Designing a minibinder for a DUF3499 domain-containing protein

A lone tryptophan lies among tyrosines, arginines and prolines at the binding site of this target, a DUF3499 domain-containing protein from Actinomycetota. The binder is an 83-residue helical miniprotein. All structures and outcomes here are computed, so experiments might show different effects on binding.

Target sequence: MTGRHCSRTGCRAQAVVTLTYDYRDSLVAVGPLSPAPDPHGYDLCAEHDRRLLVPRGWDTVRYGAGPA

Starting binder: SRELDALDNELQAIVARATRVAAAKEKGKDGRRVDELIRKILHLFIEIESDIEDVREKGGSSSEIRRKLRRARRLLRELKNVP

Predicted structure:
Amino acid sequence: MTGRHCSRTGCRAQAVVTLTYDYRDSLVAVGPLSPAPDPHGYDLCAEHDRRLLVPRGWDTVRYGAGPA
Amino acid sequence: SRELDALDNELQAIVARATRVAAAKEKGKDGRRVDELIRKILHLFIEIESDIEDVREKGGSSSEIRRKLRRARRLLRELKNVP
């Protein structure tokens, strides 16, 4: 495992972002692919990042320059 | 579909309960385990929501959705049991 593939089950695309959760503030933070595997992170390819849904009442915060 | 709406509602309820429980327990002795469990539940949320959308668009069985929901319920029980 390279740790660079999308974490979505069955997806073989290259990961391009890492999600992290702030459950106290009900936020999903999306940023550049972490340089090392993050056990609190979830890696997504561009397609699954585009389709990302967050829990009801949560917000998404995007930081850093994303891929493309 | 009413079935997919019910599954989505159950998923949302699991996440809402898990976040409240995790917030209440994070100051406890096992905060790392709390973080591990809530993270696993939130990863399942992403998987299940994507599966629901796929079934809505392309059709197919809800069996994988139900299996993942059972796992999410087990994780919530574990989270509730953290001291």

At the start, binder helix 1 runs past the target's Y23, R24, P55, R56 and W58. Helix 2 crosses the target's strand residues Y21 and Y42 and reaches R8, T9 and R51. Every change is made in the binder, and each mutant is built on and compared with the incumbent, the best design so far.

1. Q: What happens with L42E, in helix 2? A: The mutant scores far below the incumbent. The leucine rests against the target's Y21 and W58. Glutamate keeps only Y21, and the binder's neighbouring H43 also loses its hold on that tyrosine. The likely trouble is a charge placed among aromatic rings, where it gives up water and finds no partner.

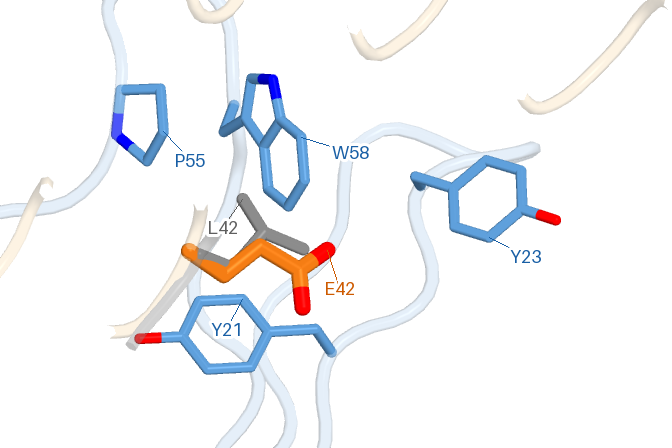
L42E with the old side chain in gray, the new one in orange, and target residues Y21, Y23, P55 and W58 in blue. Dashes in these pictures mark polar contacts in a single prediction; the discussion ignores those that don't recur across predictions.

2. Q: How does V34F/I38D/E47K/D54P, all in helix 2, fare? A: It scores far below the incumbent, and no reliable complex is predicted. Originally, V34 grazes target Y23 and I38 leans on it. E47 pairs with target R8 and hydrogen-bonds to T9 and Y42, while D54 pairs with target R51. Lysine beside an arginine, aspartate against a ring and proline within a helix are all plausible liabilities, but their effects cannot be separated.

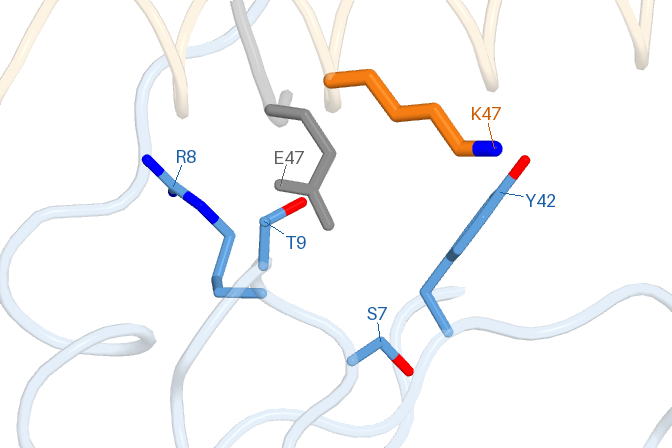
E47K shown with target residues S7, R8, T9 and Y42.

3. Q: What does I38V do in helix 2? A: It scores level with the incumbent, which stays. Valine still touches target Y23, so the extra carbon of isoleucine seems dispensable. Elsewhere, binder D35 and E57 gain salt bridges to target R24 and R51, and binder E26 loses its hydrogen bond to Y23.

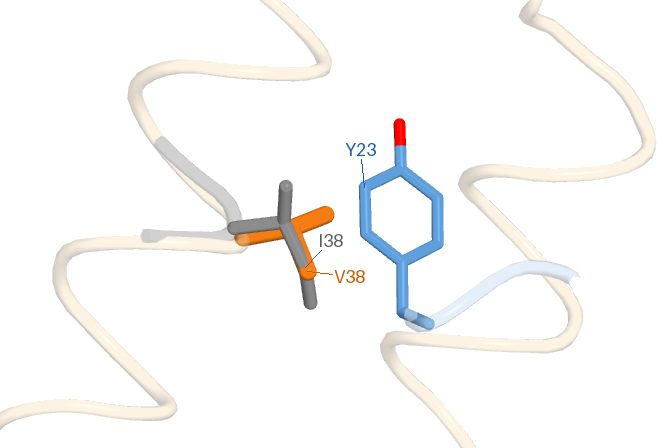
I38V beside target residue Y23.

4. Q: Where does E49F/E57R, in helix 2, land? A: It scores below the incumbent. Phenylalanine settles against target L53, which the glutamate only brushed. Position 57, previously without a steady partner, now puts a positive charge near target R51. Repulsion may outweigh the added packing, though neither change is tested alone.

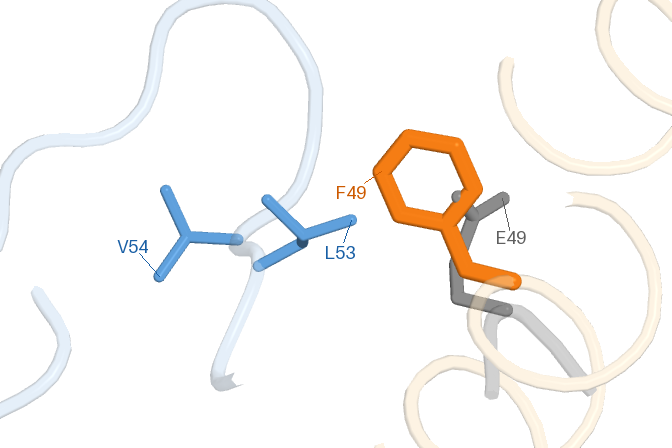
E49F with target residues L53 and V54.

5. Q: What comes of E26S, in helix 1? A: The mutant scores about even with the incumbent and is not kept. Glutamate hydrogen-bonds to target Y23 and forms a salt bridge with R24. Serine instead touches Y23 and hydrogen-bonds to R24, while binder T19 slips off target W58. A small polar group apparently serves as well as a charge here.

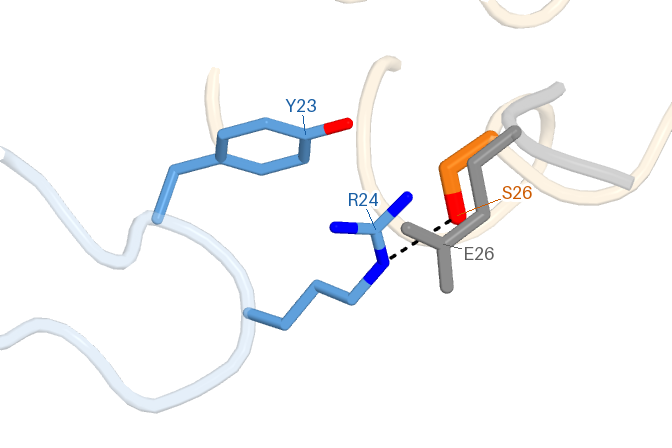
E26S near target residues Y23 and R24.

6. Q: How does R39V/L42M, in helix 2, compare? A: It scores much the same as the incumbent, which remains. Valine keeps the arginine's contact with target H40 but gives up its packing and backbone hydrogen bond at P39. Methionine holds target Y21 and W58 and adds P55. Binder H43 gains a hydrogen bond to the backbone of target G41, while E26 loses its bond to target Y23 and I46 leaves target L52. Gains and losses may cancel.

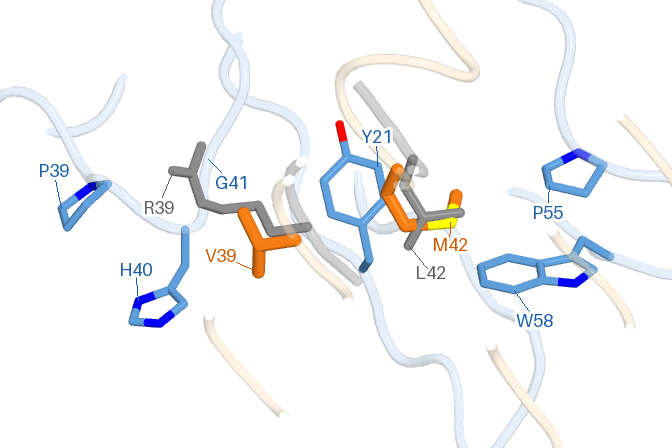
R39V/L42M with target residues Y21, P39, H40, G41, P55 and W58.

7. Q: And L42M alone? A: This scores on a par with the incumbent, so leucine stays. Methionine again reaches target P55 as well as Y21 and W58, with no evident benefit. Set beside the glutamate result, this suggests that the aromatic patch needs a hydrophobic partner but allows some freedom in its shape.

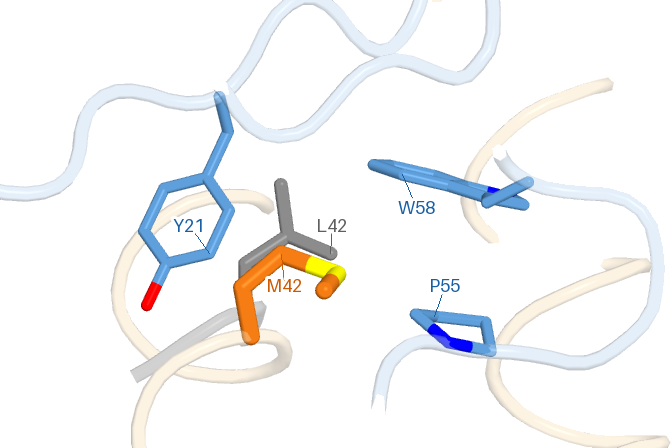
L42M with target residues Y21, P55 and W58.

8. Q: What follows from D8Q/Q12Y, in helix 1? A: The pair scores far below the incumbent. Binder Q12 lies along target R56 and hydrogen-bonds to its backbone; tyrosine keeps the packing without the bond. Position 8 loses a marginal contact with R56. Further away, binder E57 gains a salt bridge to target R51, but E26 loses its bond to target Y23 and I46 parts from target L52. The missing backbone bond is a reasonable, unproven suspect.

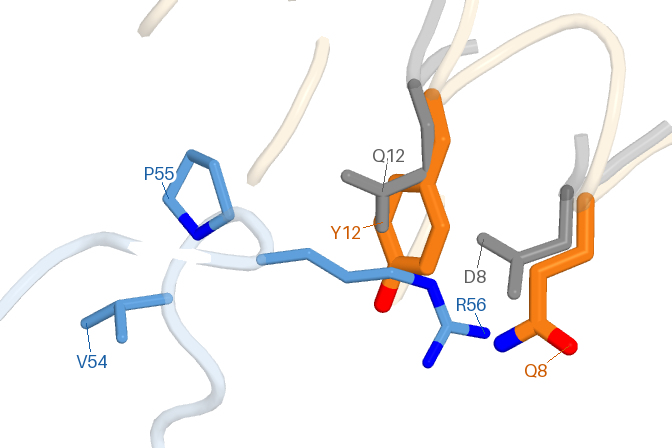
D8Q/Q12Y with target residues V54, P55 and R56.

9. Q: What about E26Q/E49S, spanning helices 1 and 2? A: It scores alongside the incumbent and is set aside. Glutamine retains the hydrogen bond to target Y23 but drops the packing and salt bridge with R24. Serine 49 sits against target L53, which glutamate hardly reached. As with E26S, the negative charge at position 26 looks optional.

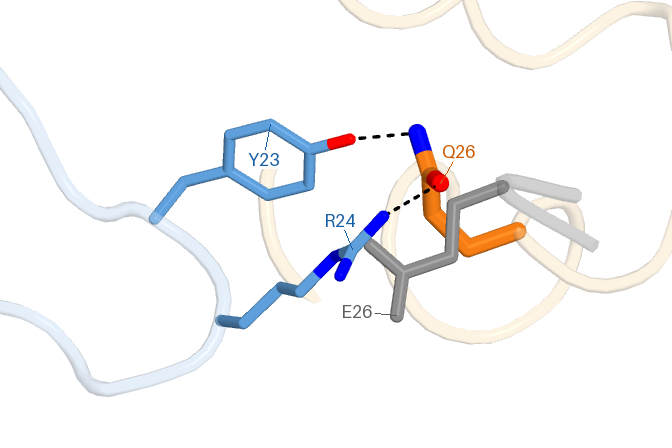
E26Q beside target residues Y23 and R24.

10. Q: How does A23I/E36D/I38V/R39I, across helices 1 and 2, perform? A: It scores above the incumbent, and all four changes carry forward. Isoleucine 23 covers target Y23 and R24, where alanine only skimmed Y23. D36 makes a new hydrogen bond to target H40, and V38 stays on Y23. Isoleucine 39 trades the arginine's contacts with target P39 for Y21, keeping H40. Binder E57 also pairs with target R51, while E26 loses its bond to Y23. Fuller hydrophobic cover of the tyrosines may help, but no single change can claim the gain, and I38V alone was neutral.

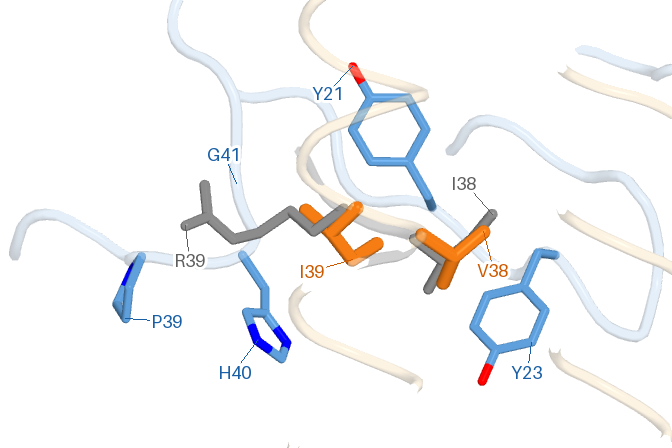
I38V/R39I with target residues Y21, Y23, P39, H40 and G41.

11. Q: What is the effect of F45W, in helix 2? A: It scores below the new incumbent. Tryptophan keeps the phenylalanine's packing on target V54 and P55 and adds L53, so the contacts do not explain the drop. The larger ring may simply fit this stretch of loop less comfortably.

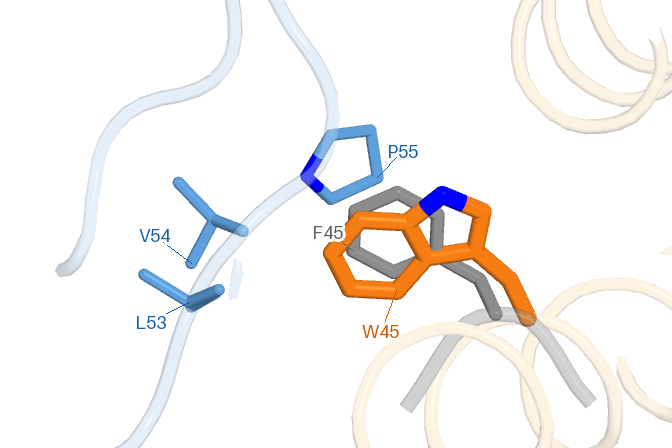
F45W with target residues L53, V54 and P55.

12. Q: How does Q12N, in helix 1, turn out? A: It scores about equal to the incumbent, so glutamine remains. The shorter amide still lies against target R56 and hydrogen-bonds to its backbone. That fits the idea that this bond, absent with tyrosine, matters more than the exact length of the side chain.

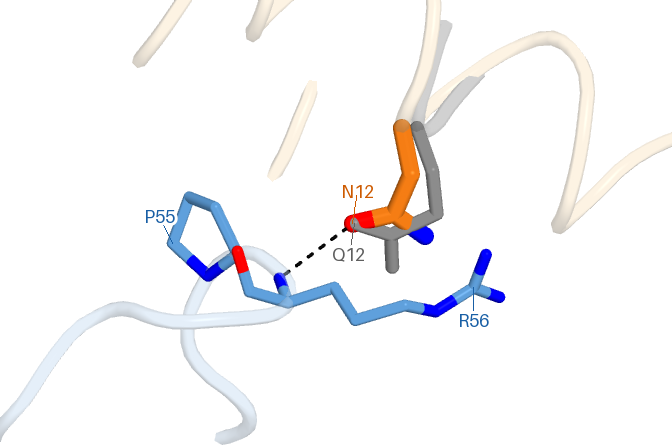
Q12N with target residues P55 and R56.

13. Q: What happens with T19S/V38Y/S50N/D54E, in helices 1 and 2? A: The mutant scores far below the incumbent. Serine 19 nearly lets go of target W58, while tyrosine 38 reaches it in addition to Y23. Asparagine 50 loses the serine's hydrogen bond to target R8 and only grazes R8, H48 and R51. Glutamate 54 keeps the charge of aspartate yet loses its salt bridges to R8 and R51. Binder E26 regains its bond to target Y23, and D36 loses its bond to H40. The arginines may need precisely placed partners, though the blame cannot be assigned.

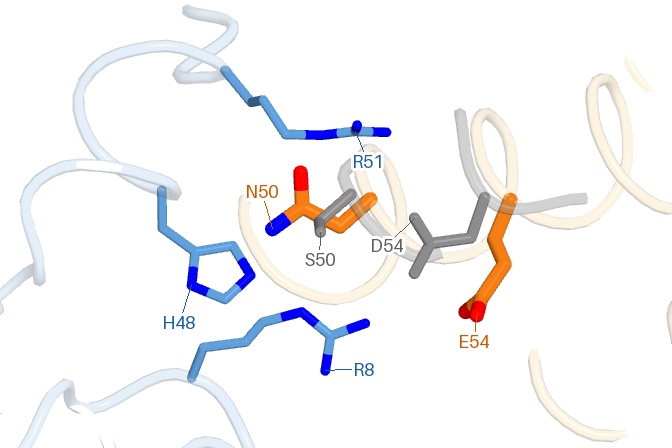
S50N/D54E with target residues R8, H48 and R51.

14. Q: Where does I39M/L42K/E49W/E53A, in helix 2, stand? A: It scores far below the incumbent, with no trustworthy bound arrangement to inspect. In the incumbent, I39 touches target Y21 and H40, L42 touches Y21 and W58, E49 rests on target L53, and E53 skims R51 and L53. Lysine 42 puts a charge where glutamate fared badly, making it a natural suspect among the four.

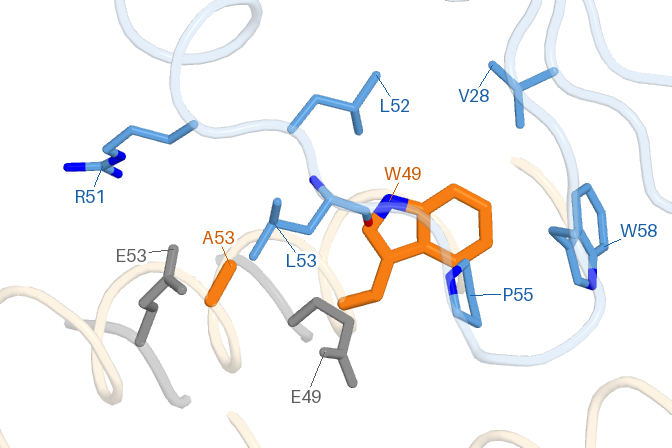
E49W/E53A with target residues including R51, L52, L53 and P55.

15. Q: What does L42P/E47L do in helix 2? A: It scores far below the incumbent. Proline keeps target Y21 but loses W58, and may distort the helix. Leucine cannot make the glutamate's hydrogen bonds to target T9 and Y42, and only brushes them and S7. Binder I39 and H43 both leave target Y21, and D36 loses its bond to H40, although E26 regains its bond to Y23. Either change could be costly.

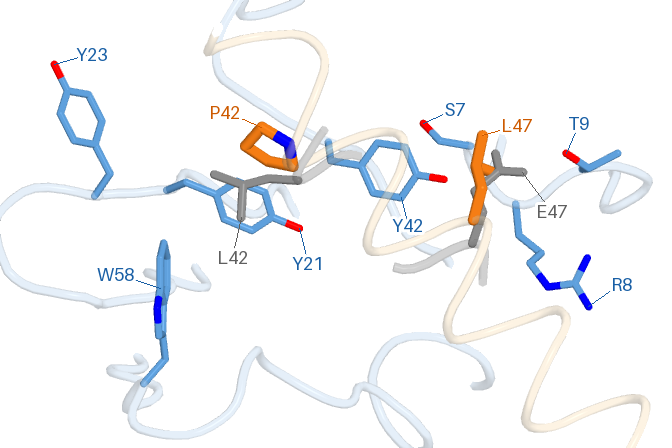
L42P/E47L with target residues including R8, T9, Y21, Y42 and W58.

16. Q: How does D35H, in helix 2, compare? A: It scores above the incumbent and takes its place. Histidine preserves the aspartate's hydrogen bond and packing with target Y23 and also reaches target H40. Binder E26 now packs against and hydrogen-bonds to Y23, although K27 comes near the similarly charged target R24. A ring that offers both polar atoms and a flat face probably suits this pair of aromatic residues.

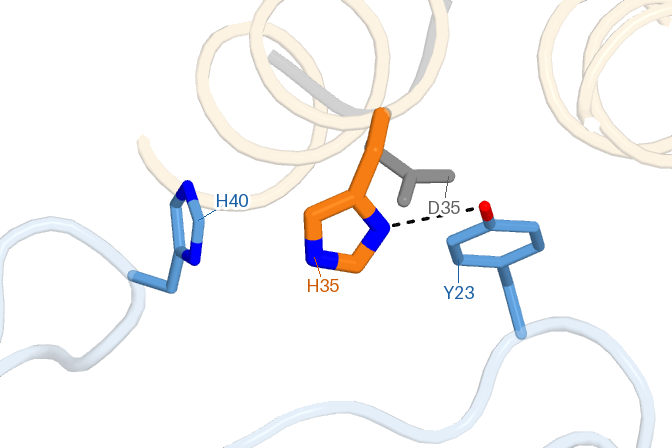
D35H with target residues Y23 and H40.

17. Q: What comes of F45Y/E53L, in helix 2? A: The pair scores above the incumbent, and both changes are kept. Tyrosine retains the packing on target V54 and P55 and adds a hydrogen bond to the V54 backbone. Leucine 53 still lies against target R51 but gives up the glutamate's salt bridge. The hydroxyl is an attractive explanation, since it adds a bond with less bulk than tryptophan, but the leucine may contribute too.

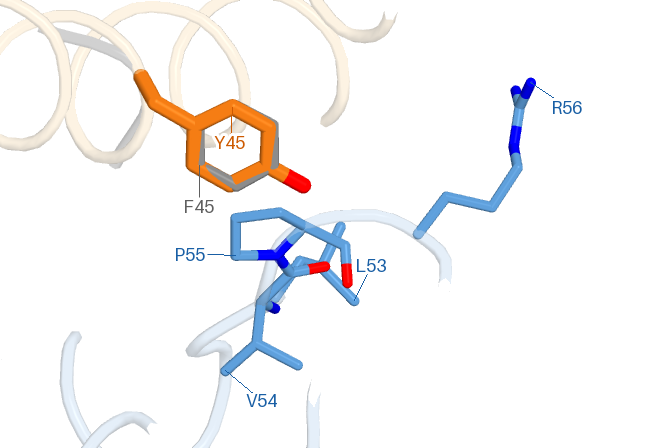
F45Y with target residues L53, V54, P55 and R56.

18. Q: How does E26K/E47L/D51N/L53F, in helices 1 and 2, fare? A: It scores far below the incumbent. Lysine 26 loses the bond to target Y23 and replaces attraction to R24 with a like charge. Leucine 47 forfeits the salt bridge to target R8 and the hydrogen bonds to T9 and Y42. Asparagine 51 loses R8, and phenylalanine 53 loses target R51. Binder D54 and E57 also shed salt bridges to R8 and R51, respectively, while D8 gains one to target R56. The collapse of the acidic network around R8 probably accounts for much of the drop.

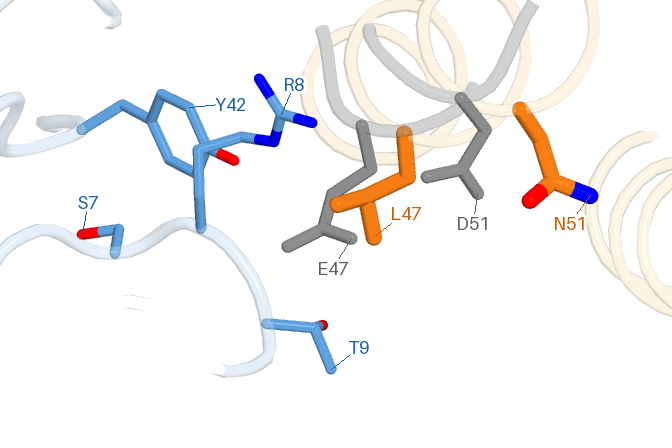
E47L/D51N with target residues S7, R8, T9 and Y42.

The best design is mutant 17, which carries A23I/D35H/E36D/I38V/R39I/F45Y/E53L. It scores far above the starting binder, and its interface is predicted with confidence.

Final binder: SRELDALDNELQAIVARATRVAIAKEKGKDGRRVHDLVIKILHLYIEIESDILDVREKGGSSSEIRRKLRRARRLLRELKNVP

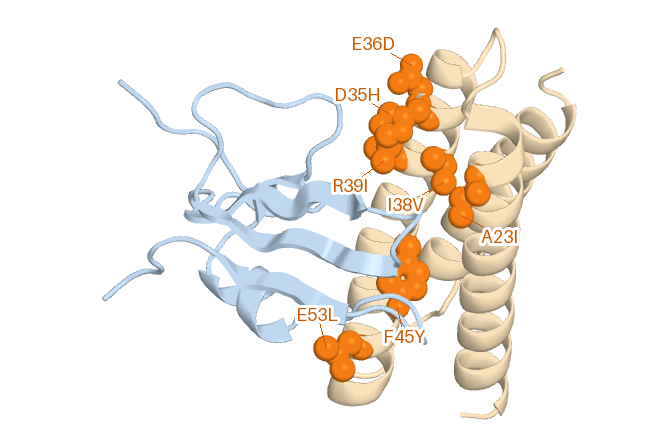
The whole final complex, with the target in pale blue, the binder in pale orange and side chains that differ from the start as orange spheres.

What does this target want from a binder? The predictions favor hydrophobic cover for its aromatic patch of Y21, Y23 and W58. That means leucine or methionine at binder position 42, supported in the best design by I23, V38, I39 and I46. At the patch's edge they favor histidine at binder position 35, touching target Y23 and H40, while position 26 tolerates neutral polar residues.

Along the target loop from V54 to R56, the favored designs offer backbone hydrogen bonds through tyrosine at binder position 45 and glutamine or asparagine at 12. Around target R8, T9, Y42 and R51, they keep the binder's polar set of E47, S50, D51 and D54, with E57 nearby. Every mutant that alters one of these scores lower, though always alongside other changes.

The clearest things to avoid, as modelled, are glutamate at binder position 42 and tryptophan at 45. Combined changes also argue against lysine at 42, proline in helix 2, new positive charges facing the target's arginines, and any replacement for E47 that cannot make its hydrogen bonds.